# Editing a nanobody against Thermotogae acylphosphatase

The target is acylphosphatase from Thermotogae: MKASYKVLISGRVQGVGFRNFAYRRARKLGVCGYVRNLSDGRVEIVVSGNKSAVDSFLEDVKRGPMMARVADVEIDPVDVPDISGFIIE

The starting nanobody and first template, numbered sequentially along its chain: QVQLQESGGGLVQAGGSLRLSCAASGSDSIPAFMDWDRQAPGKQRELVATISSDGTTFYADSVKGRFTISRDNAKNTVYLQMNSLKPEDTAVYYCNAVEAYSEYDYTEYWGQGTQVTVSS

Folding the sequences together gives this model.
């Protein structure tokens, strides 16, 4: 079963290694998409893949890397084109 | 060792304003982050606002549009301007500073807190 989400992460989340953290977890779990910093201080992730792997990825993102303080995570289903790999934008 | 001193708390009527200050001393470097947290009686401490050394900010939804965080890197001081205060803003406000050497090597410091009380 496939799942795709757009994820918006708020808090002390930029400058804490979040994009590299997301990239490493995505590669380990075999999910595709991208991560980027938004100009408003949030981190945006689009993630797609097997639902079980995507759910595990989302649990990791809700925790974040050690220096992060994740205050909120907005998760919305999305339709995305096929994305190969997971990239830092 | 970094030491943090908060000031500017007090009693204010609903709709009023306060400005909190937190001065960091004992550091040779600009902290990577300076945050304001608050803890109301019987509740867990929550992140109110954060500001990075390059000026990137975050605000909790409950304070957006009413509170403004700012920092003066020359004085190693962070401020929290609190406008349109509500009784639910009543809490002890704590300053936090993060000295980071890498994403895996950092230290956090906390102040002792300053009381803000908003009467209806």
């Amino acid at each position: 079963m496939k799942a795709s989400y757009k994820v918006l992460i708020s808090g002390r989340v930029q400058g804490v290694g979040f994009r590299n953290f997301a990239y490493r977890r995505a590669r380990k779990l075999g999910v595709c998409g991208y991560v980027r910093n938004l100009s408003d201080g949030r981190v945006e992730i689009v993630v797609s893949g097997n639902k079980s792997a995507v759910d595990s990825f989302l649990e990791d993102v809700k925790r974040g890397p050690m220096m992060a303080r994740v205050a909120d995570v907005e998760i919305d289903p999305v339709d995305v084109p096929d994305i190969s790999g997971f990239i830092i934008e | 060792q970094v030491q943090l001193q908060e000031s500017g708390g007090g009693l204010v009527q609903a709709g009023g304003s306060l400005r909190l200050s937190c001065a960091a001393s004992g550091s040779d470097s600009i902290p990577a982050f300076m945050d304001w947290d608050r803890q109301a009686p019987g509740k867990q401490r929550e992140l109110v606002a954060t500001i990075s050394s390059d000026g990137t900010t975050f605000y909790a939804d409950s304070v957006k549009g009413r509170f403004t965080i700012s920092r003066d890197n020359a004085k190693n001081t962070v401020y929290l301007q609190m406008n349109s205060l509500k009784p639910e803003d009543t809490a002890v406000y704590y300053c936090n500073a993060v000295e980071a050497y890498s994403e895996y090597d950092y230290t956090e410091y906390w102040g002792q807190g300053t009381q803000v009380t908003v009467s209806s």

All structures and binding outcomes here are computed predictions, not measurements.

Variant 1. Asp35Gly in CDR1 with Phe58Ile in CDR2 is predicted to be severely damaging, and no reliable binding pose emerges. Asp35 forms salt bridges with target Arg12 and Arg69, which glycine cannot do, while Phe58 lies against target Ser10, Gly11 and Ala71. Either loss could be responsible.

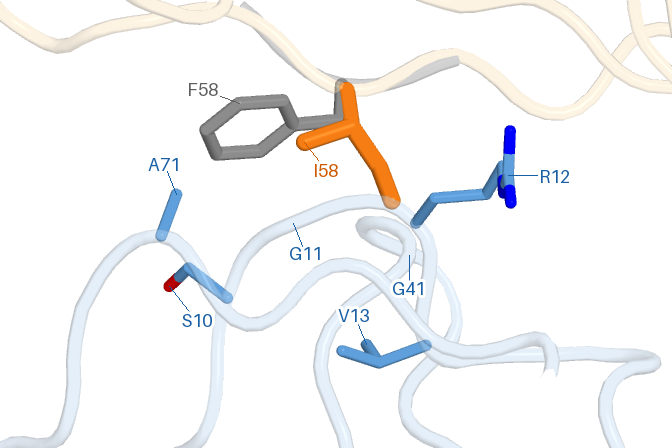
Phe58Ile laid onto the template's pose near target Ser10, Gly11 and Ala71, with the old side chain gray, the new one orange and target residues blue. Throughout, dashed lines are the polar contacts of just the one model drawn; only those that persist from model to model count as bonds in the text.

Variant 2. Thr50Ile in CDR2 is predicted to be highly damaging on its own. Threonine rests against target Arg12, but with isoleucine the complex cannot be placed with confidence. The spot beside this arginine may suit a small polar side chain better than a larger, purely hydrophobic one.

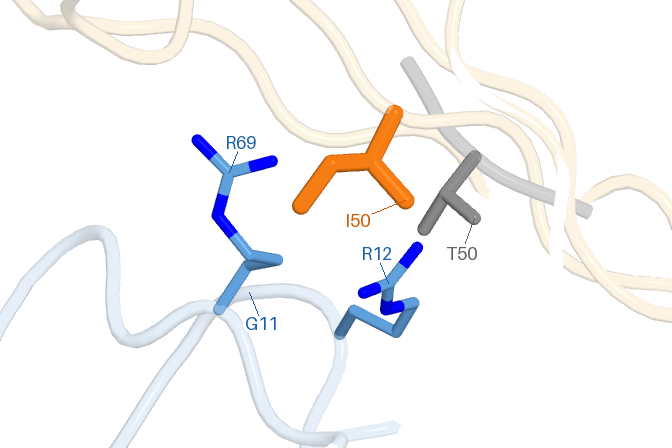
Thr50Ile with target Gly11, Arg12 and Arg69.

Variant 3. Together, Thr56Asp in CDR2 and Tyr104Leu in CDR3 are predicted to be damaging. Thr56 only grazes target Gln14 and Gly41, while Tyr104 hydrogen-bonds to target Arg24. Neither replacement keeps a consistent contact. The lost bond may matter, but so may the added charge.

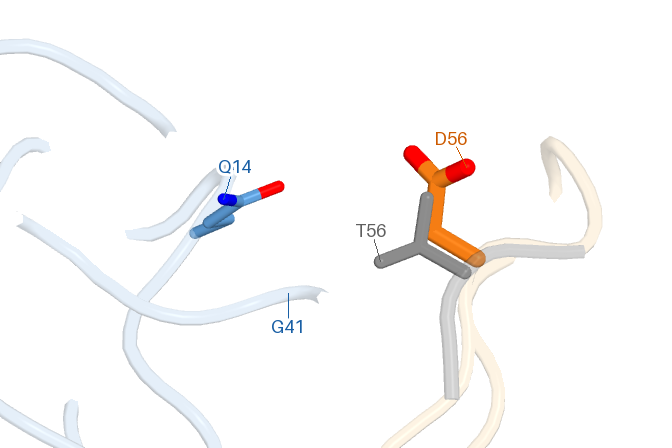
Thr56Asp with target Gln14 and Gly41.

Variant 4. The prediction for Phe33Ile in CDR1 with Tyr106Asn in CDR3 is severely damaging. Phe33 covers target Arg12, Gly15 and Val16. Tyr106 lies against target Met66 and Met67 and hydrogen-bonds to the Met66 backbone. With both rings gone, no dependable pose remains, perhaps because the smaller replacements cover too little surface.

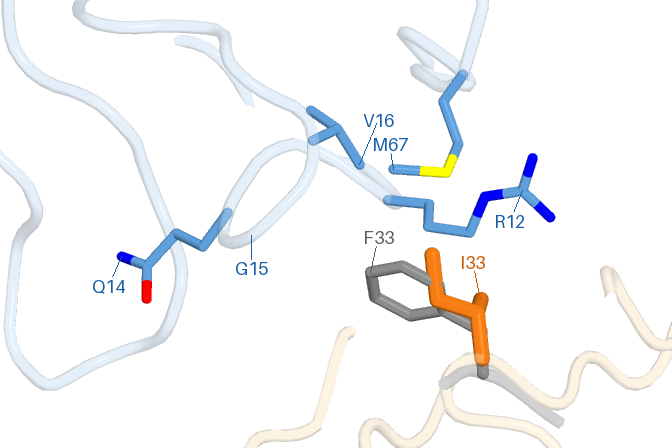
Phe33Ile laid onto the template's pose near target Arg12, Gly15 and Val16.

Variant 5. Phe58Trp is predicted to be advantageous. Tryptophan keeps the contacts with target Ser10, Gly11 and Ala71, and the binder's framework Leu47 now reaches Gly11 too. These small target residues plausibly leave a shallow surface that a broader ring covers better. This variant becomes the template.

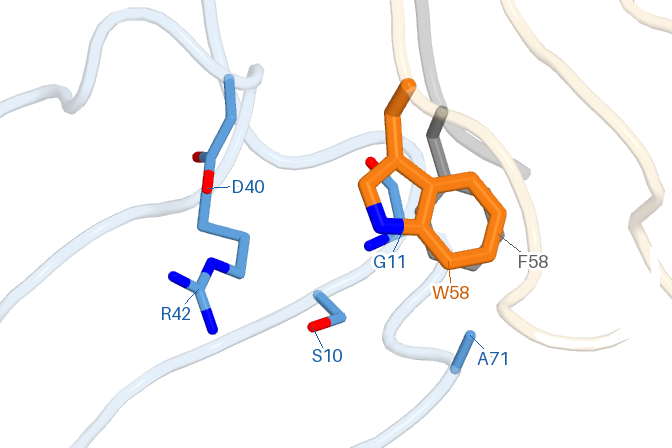
Phe58Trp with target Ser10, Gly11 and Ala71.

Variant 6. Two CDR3 edits, Asn96Tyr and Glu103Tyr, are predicted to be strongly damaging. Asn96 hydrogen-bonds to target Arg12. Glu103, which paired with target Arg24 in the starting design, sits against target Gly17 in this template. The variant's pose is uncertain, so crowding near Arg12 is only one possible cause.

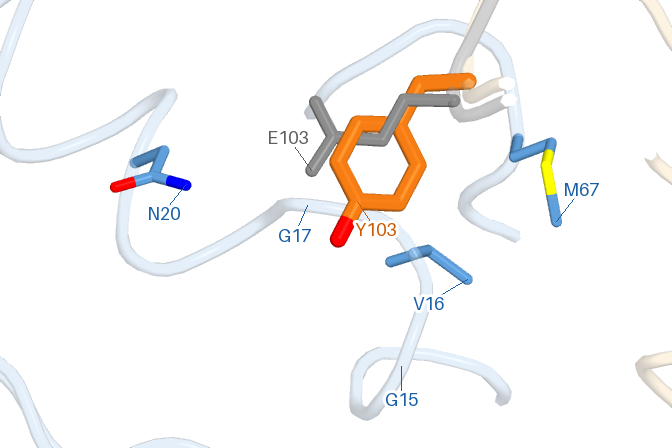
Glu103Tyr with target Gly15, Val16 and Gly17.

Variant 7. Combining Thr50Ala and Glu103Ala is predicted to be severely damaging. Both edits trim side chains that touch the target, at Arg12 and Gly17 respectively, and no convincing complex forms. Their separate costs are unknown.

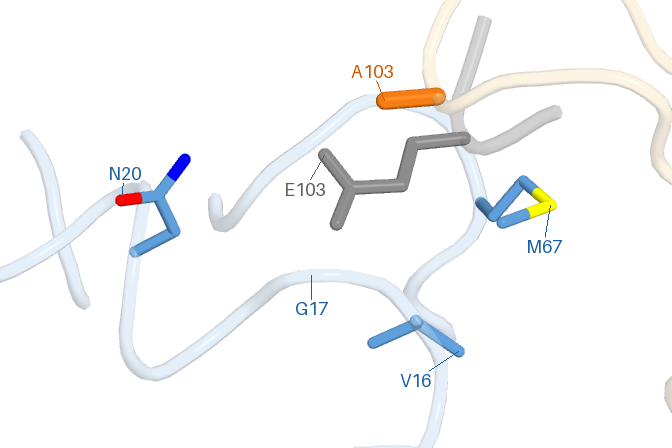
Glu103Ala with target Val16, Gly17 and Met67.

Variant 8. By itself, Phe33His is predicted to be damaging. In this template, phenylalanine spans target Arg12, Gln14, Gly15 and Val16. Histidine stays against Arg12 and hydrogen-bonds to the Gln14 backbone, but leaves Gly15 and Val16, while binder Glu103 slips off target Gly17. The new bond apparently does not repay the lost coverage of this loop.

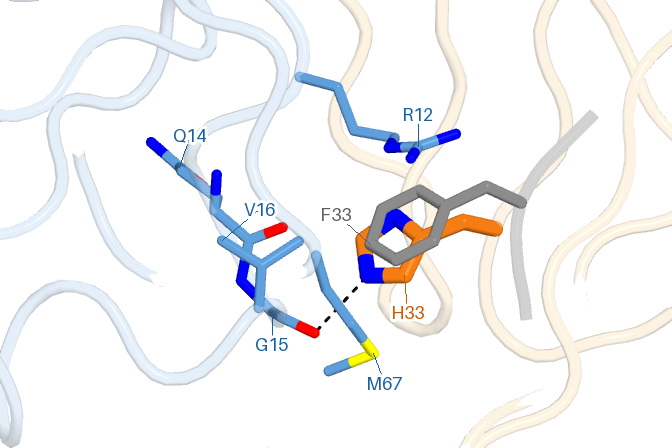
Phe33His with target Arg12, Gln14, Gly15 and Val16.

Variant 9. Phe33Asn with Asp35Glu is predicted to be highly damaging, leaving the pose unresolved. Asparagine removes the ring from the target loop running from Arg12 to Val16. Glutamate keeps the negative charge, but its extra length could misalign the salt bridges to target Arg12 and Arg69.

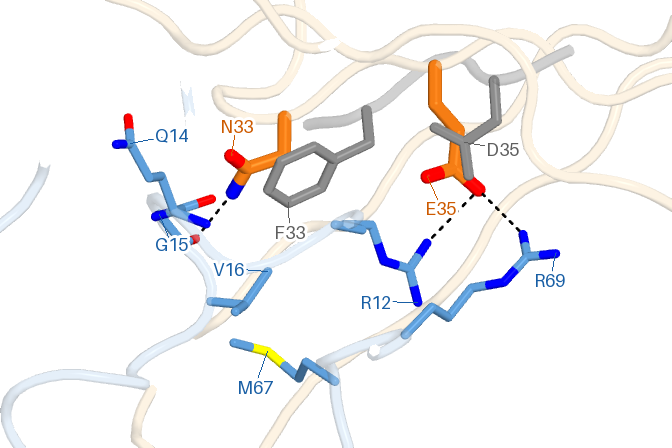
Phe33Asn and Asp35Glu with target Arg12, Val16 and Arg69.

Variant 10. Glu103Asp and Tyr106Phe are predicted to be tolerated, with essentially no change, so the template stays. The shorter acid only brushes target Val16, Gly17 and Met67. Phe106 loses the bond to the target's Met66 backbone but still lies against Met66 and Met67, suggesting that the ring matters more than its hydroxyl.

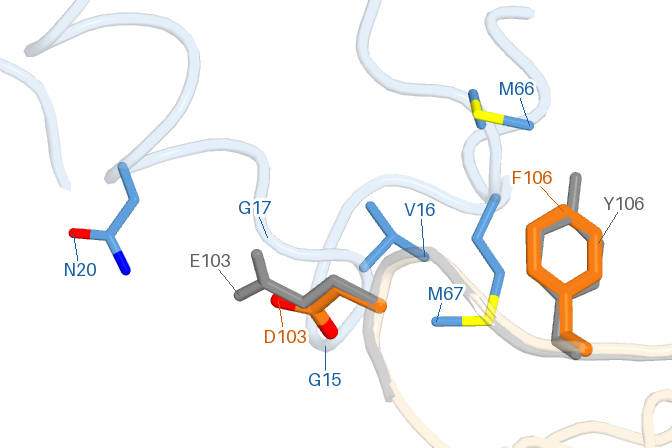
Glu103Asp and Tyr106Phe with target Gly17, Met66 and Met67.

Variant 11. Pairing Thr50Val with Tyr106Thr is predicted to be severely damaging, and the binder finds no settled position. Valine keeps threonine's shape beside target Arg12 but lacks its hydroxyl. Thr106 offers target Met66 and Met67 much less surface than a ring. Either edit could explain the result.

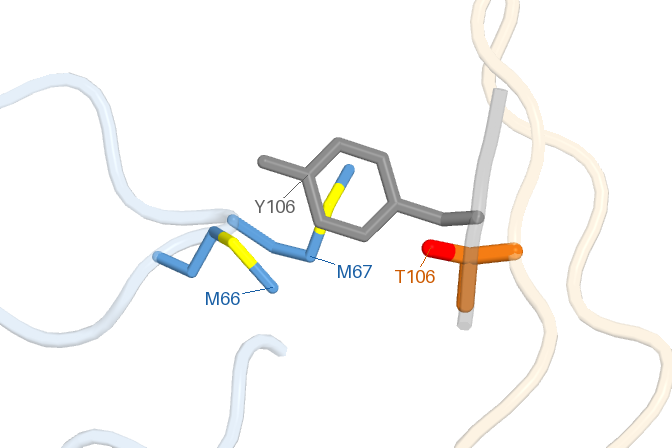
Tyr106Thr with target Met66 and Met67.

Variant 12. Phe33Tyr with Val98Ile in CDR3 is predicted to be strongly damaging. Both slightly enlarge a contacting side chain, Phe33 at the target's Arg12 loop and Val98 at target Met67. Space may be tight at either site, but there is no trustworthy pose to show it.

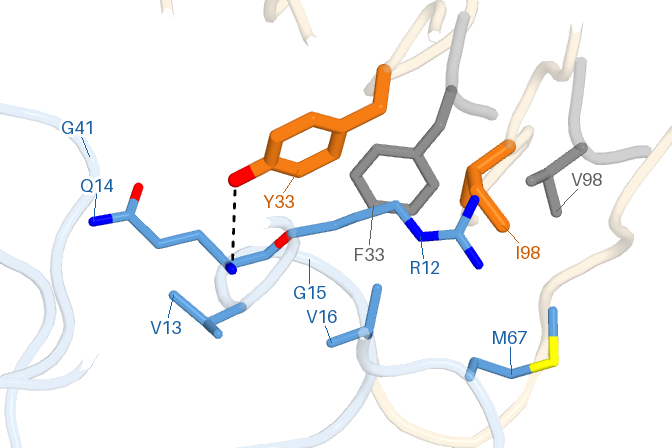
Phe33Tyr and Val98Ile with target Arg12, Val16 and Met67.

Variant 13. Phe33His combined with Glu103Phe is predicted to be advantageous. His33 now contacts target Arg12, Gly15 and Val16 and hydrogen-bonds to the Gly15 backbone. Phe103 spreads across target Gly15, Val16 and Gly17, where glutamate reached only Gly17. Since Phe33His alone was damaging, Glu103Phe makes the difference in this background, probably by laying a flat ring over the glycine-rich loop. Both edits enter the template.

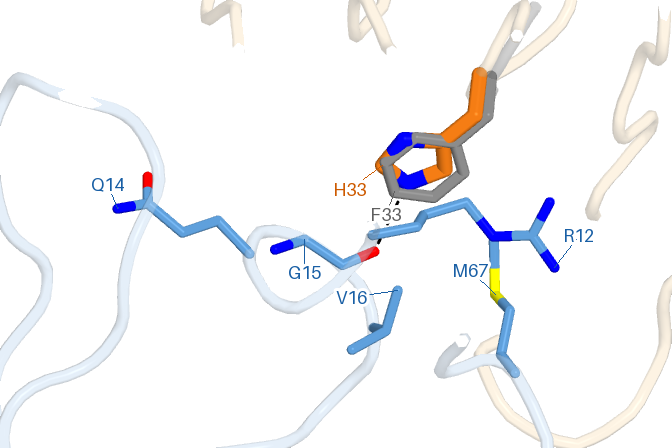
Phe33His with target Arg12, Gly15 and Val16.

Variant 14. The pair Tyr104Glu and Tyr106Phe is predicted to be advantageous. Glu104 gives up the hydrogen bond to target Arg24 and has no stable contact, while Phe106 stays against target Met66 and Met67 without the backbone bond. Binder Phe103 gains contact with Met67 as binder Ala100 loses it. This rearrangement may help, though the contacts do not clearly explain the gain. Both edits are carried forward.

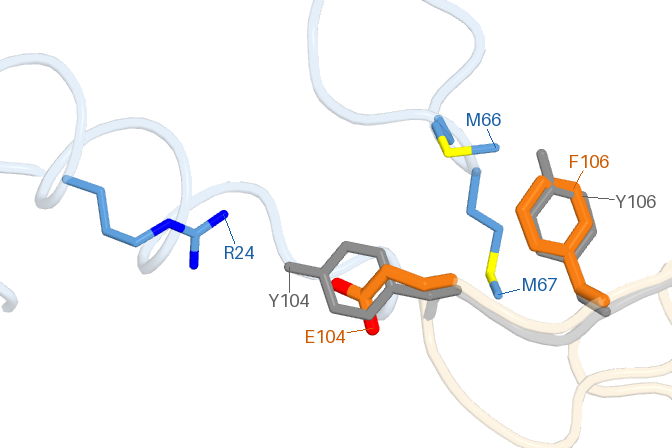
Tyr104Glu and Tyr106Phe with target Arg24, Met66 and Met67.

Variant 15. The single edit Phe106Pro is predicted to be severely damaging, with no credible pose. Proline removes the aromatic face that meets target Met66 and Met67, and may also distort CDR3. Every non-aromatic residue tried here has accompanied a large predicted loss.

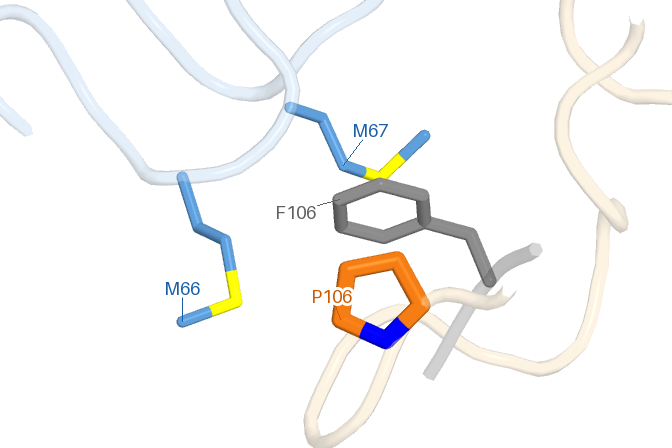
Phe106Pro with target Met66 and Met67.

Variant 16. Asn96Leu with Phe103Leu is predicted to be tolerated, bringing no real change, and is not adopted. Leu96 trades the hydrogen bond to target Arg12 for glancing contact with Arg12 and Arg69. Leu103 keeps target Val16 and Gly17 but loses Gly15 and Met67. Neither the bond nor the ring seems indispensable.

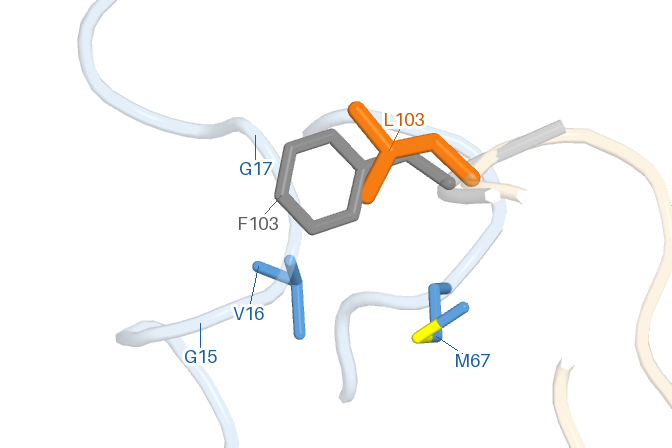
Phe103Leu with target Gly15, Val16, Gly17 and Met67.

Variant 17. Asp35Glu plus Thr50Tyr is predicted to be highly damaging, and the binding arrangement becomes uncertain. Both original residues meet target Arg12, and Asp35 also pairs with target Arg69. A longer acid and a bulky ring may overfill this region.

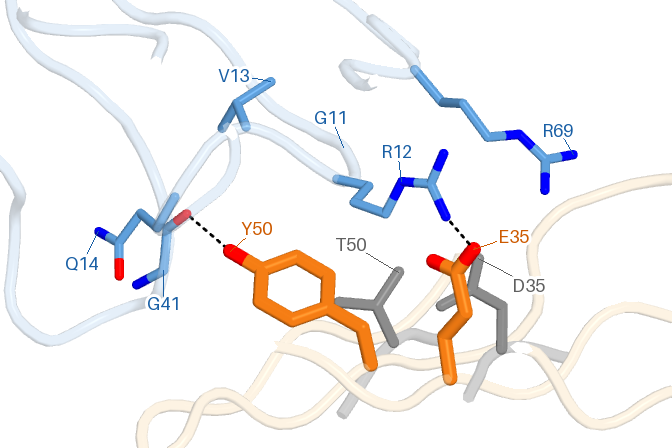
Asp35Glu and Thr50Tyr with target Arg12 and Arg69.

Variant 18. Thr57Ser in CDR2 with Glu108Tyr in CDR3 is predicted to be severely damaging. Serine, like threonine, just skims target Asp40 and Gly41. Tyr108 touches and hydrogen-bonds to target Arg12 but forfeits glutamate's salt bridge. Binder Trp110 leaves target Arg69, and binder Ala100 replaces Phe103 at target Met67. The lost charge pair is the likelier cause, although it is not tested alone.

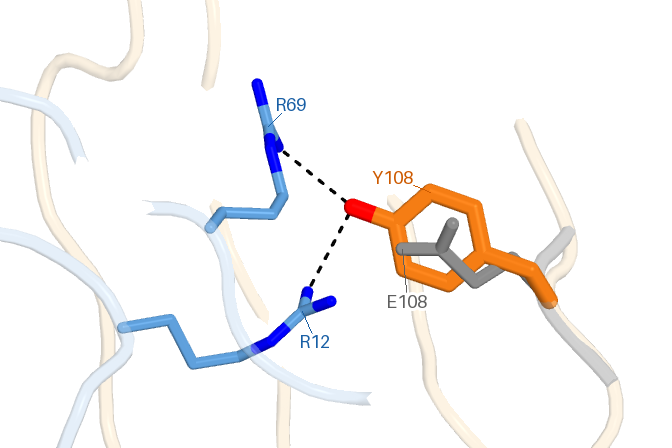
Glu108Tyr with target Arg12 and Arg69.

The best design is variant 14, carrying Phe33His, Phe58Trp, Glu103Phe, Tyr104Glu and Tyr106Phe. It has a confidently modelled interface and is predicted to bind far better than the starting nanobody: QVQLQESGGGLVQAGGSLRLSCAASGSDSIPAHMDWDRQAPGKQRELVATISSDGTTWYADSVKGRFTISRDNAKNTVYLQMNSLKPEDTAVYYCNAVEAYSFEDFTEYWGQGTQVTVSS

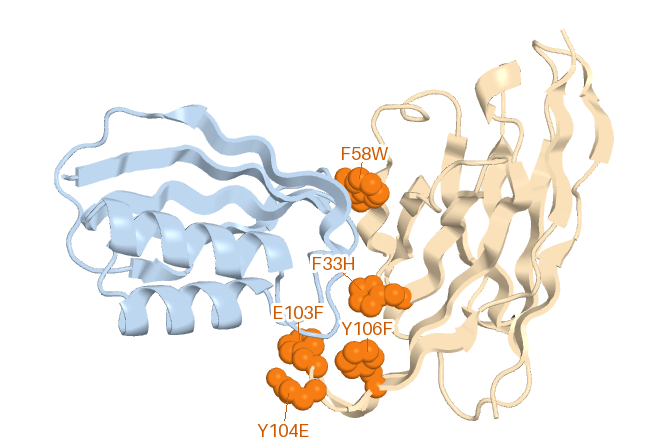
The final complex, with the target pale blue, the binder pale orange and side chains that differ from the start as orange spheres.

The predictions favor a binder that surrounds target Arg12 and Arg69 with acids. Binder Asp35 pairs with both, Asp37 with Arg69 and Glu108 with Arg12, while the small, polar Thr50 fits beside Arg12. Binder position 96 accepts asparagine or, alongside Phe103Leu, leucine.

Around these charges, the predictions favor rings on the binder: tryptophan at 58 over target Ser10, Gly11 and Ala71, and phenylalanine or tyrosine at 106 against target Met66 and Met67, with Val98 also meeting Met67. The target loop from Gly15 to Gly17 suits a hydrophobic residue at binder position 103. At binder position 33, histidine does well with that partner, but phenylalanine is preferred when 103 is glutamate. The hydrogen bonds to target Arg24 and the Met66 backbone appear dispensable.

The edits to avoid are those that replace Thr50, change Asp35, remove the charge at 108, or strip the ring from 33 or 106. Only Thr50Ile and Phe106Pro test these cautions singly, so the rest are less certain.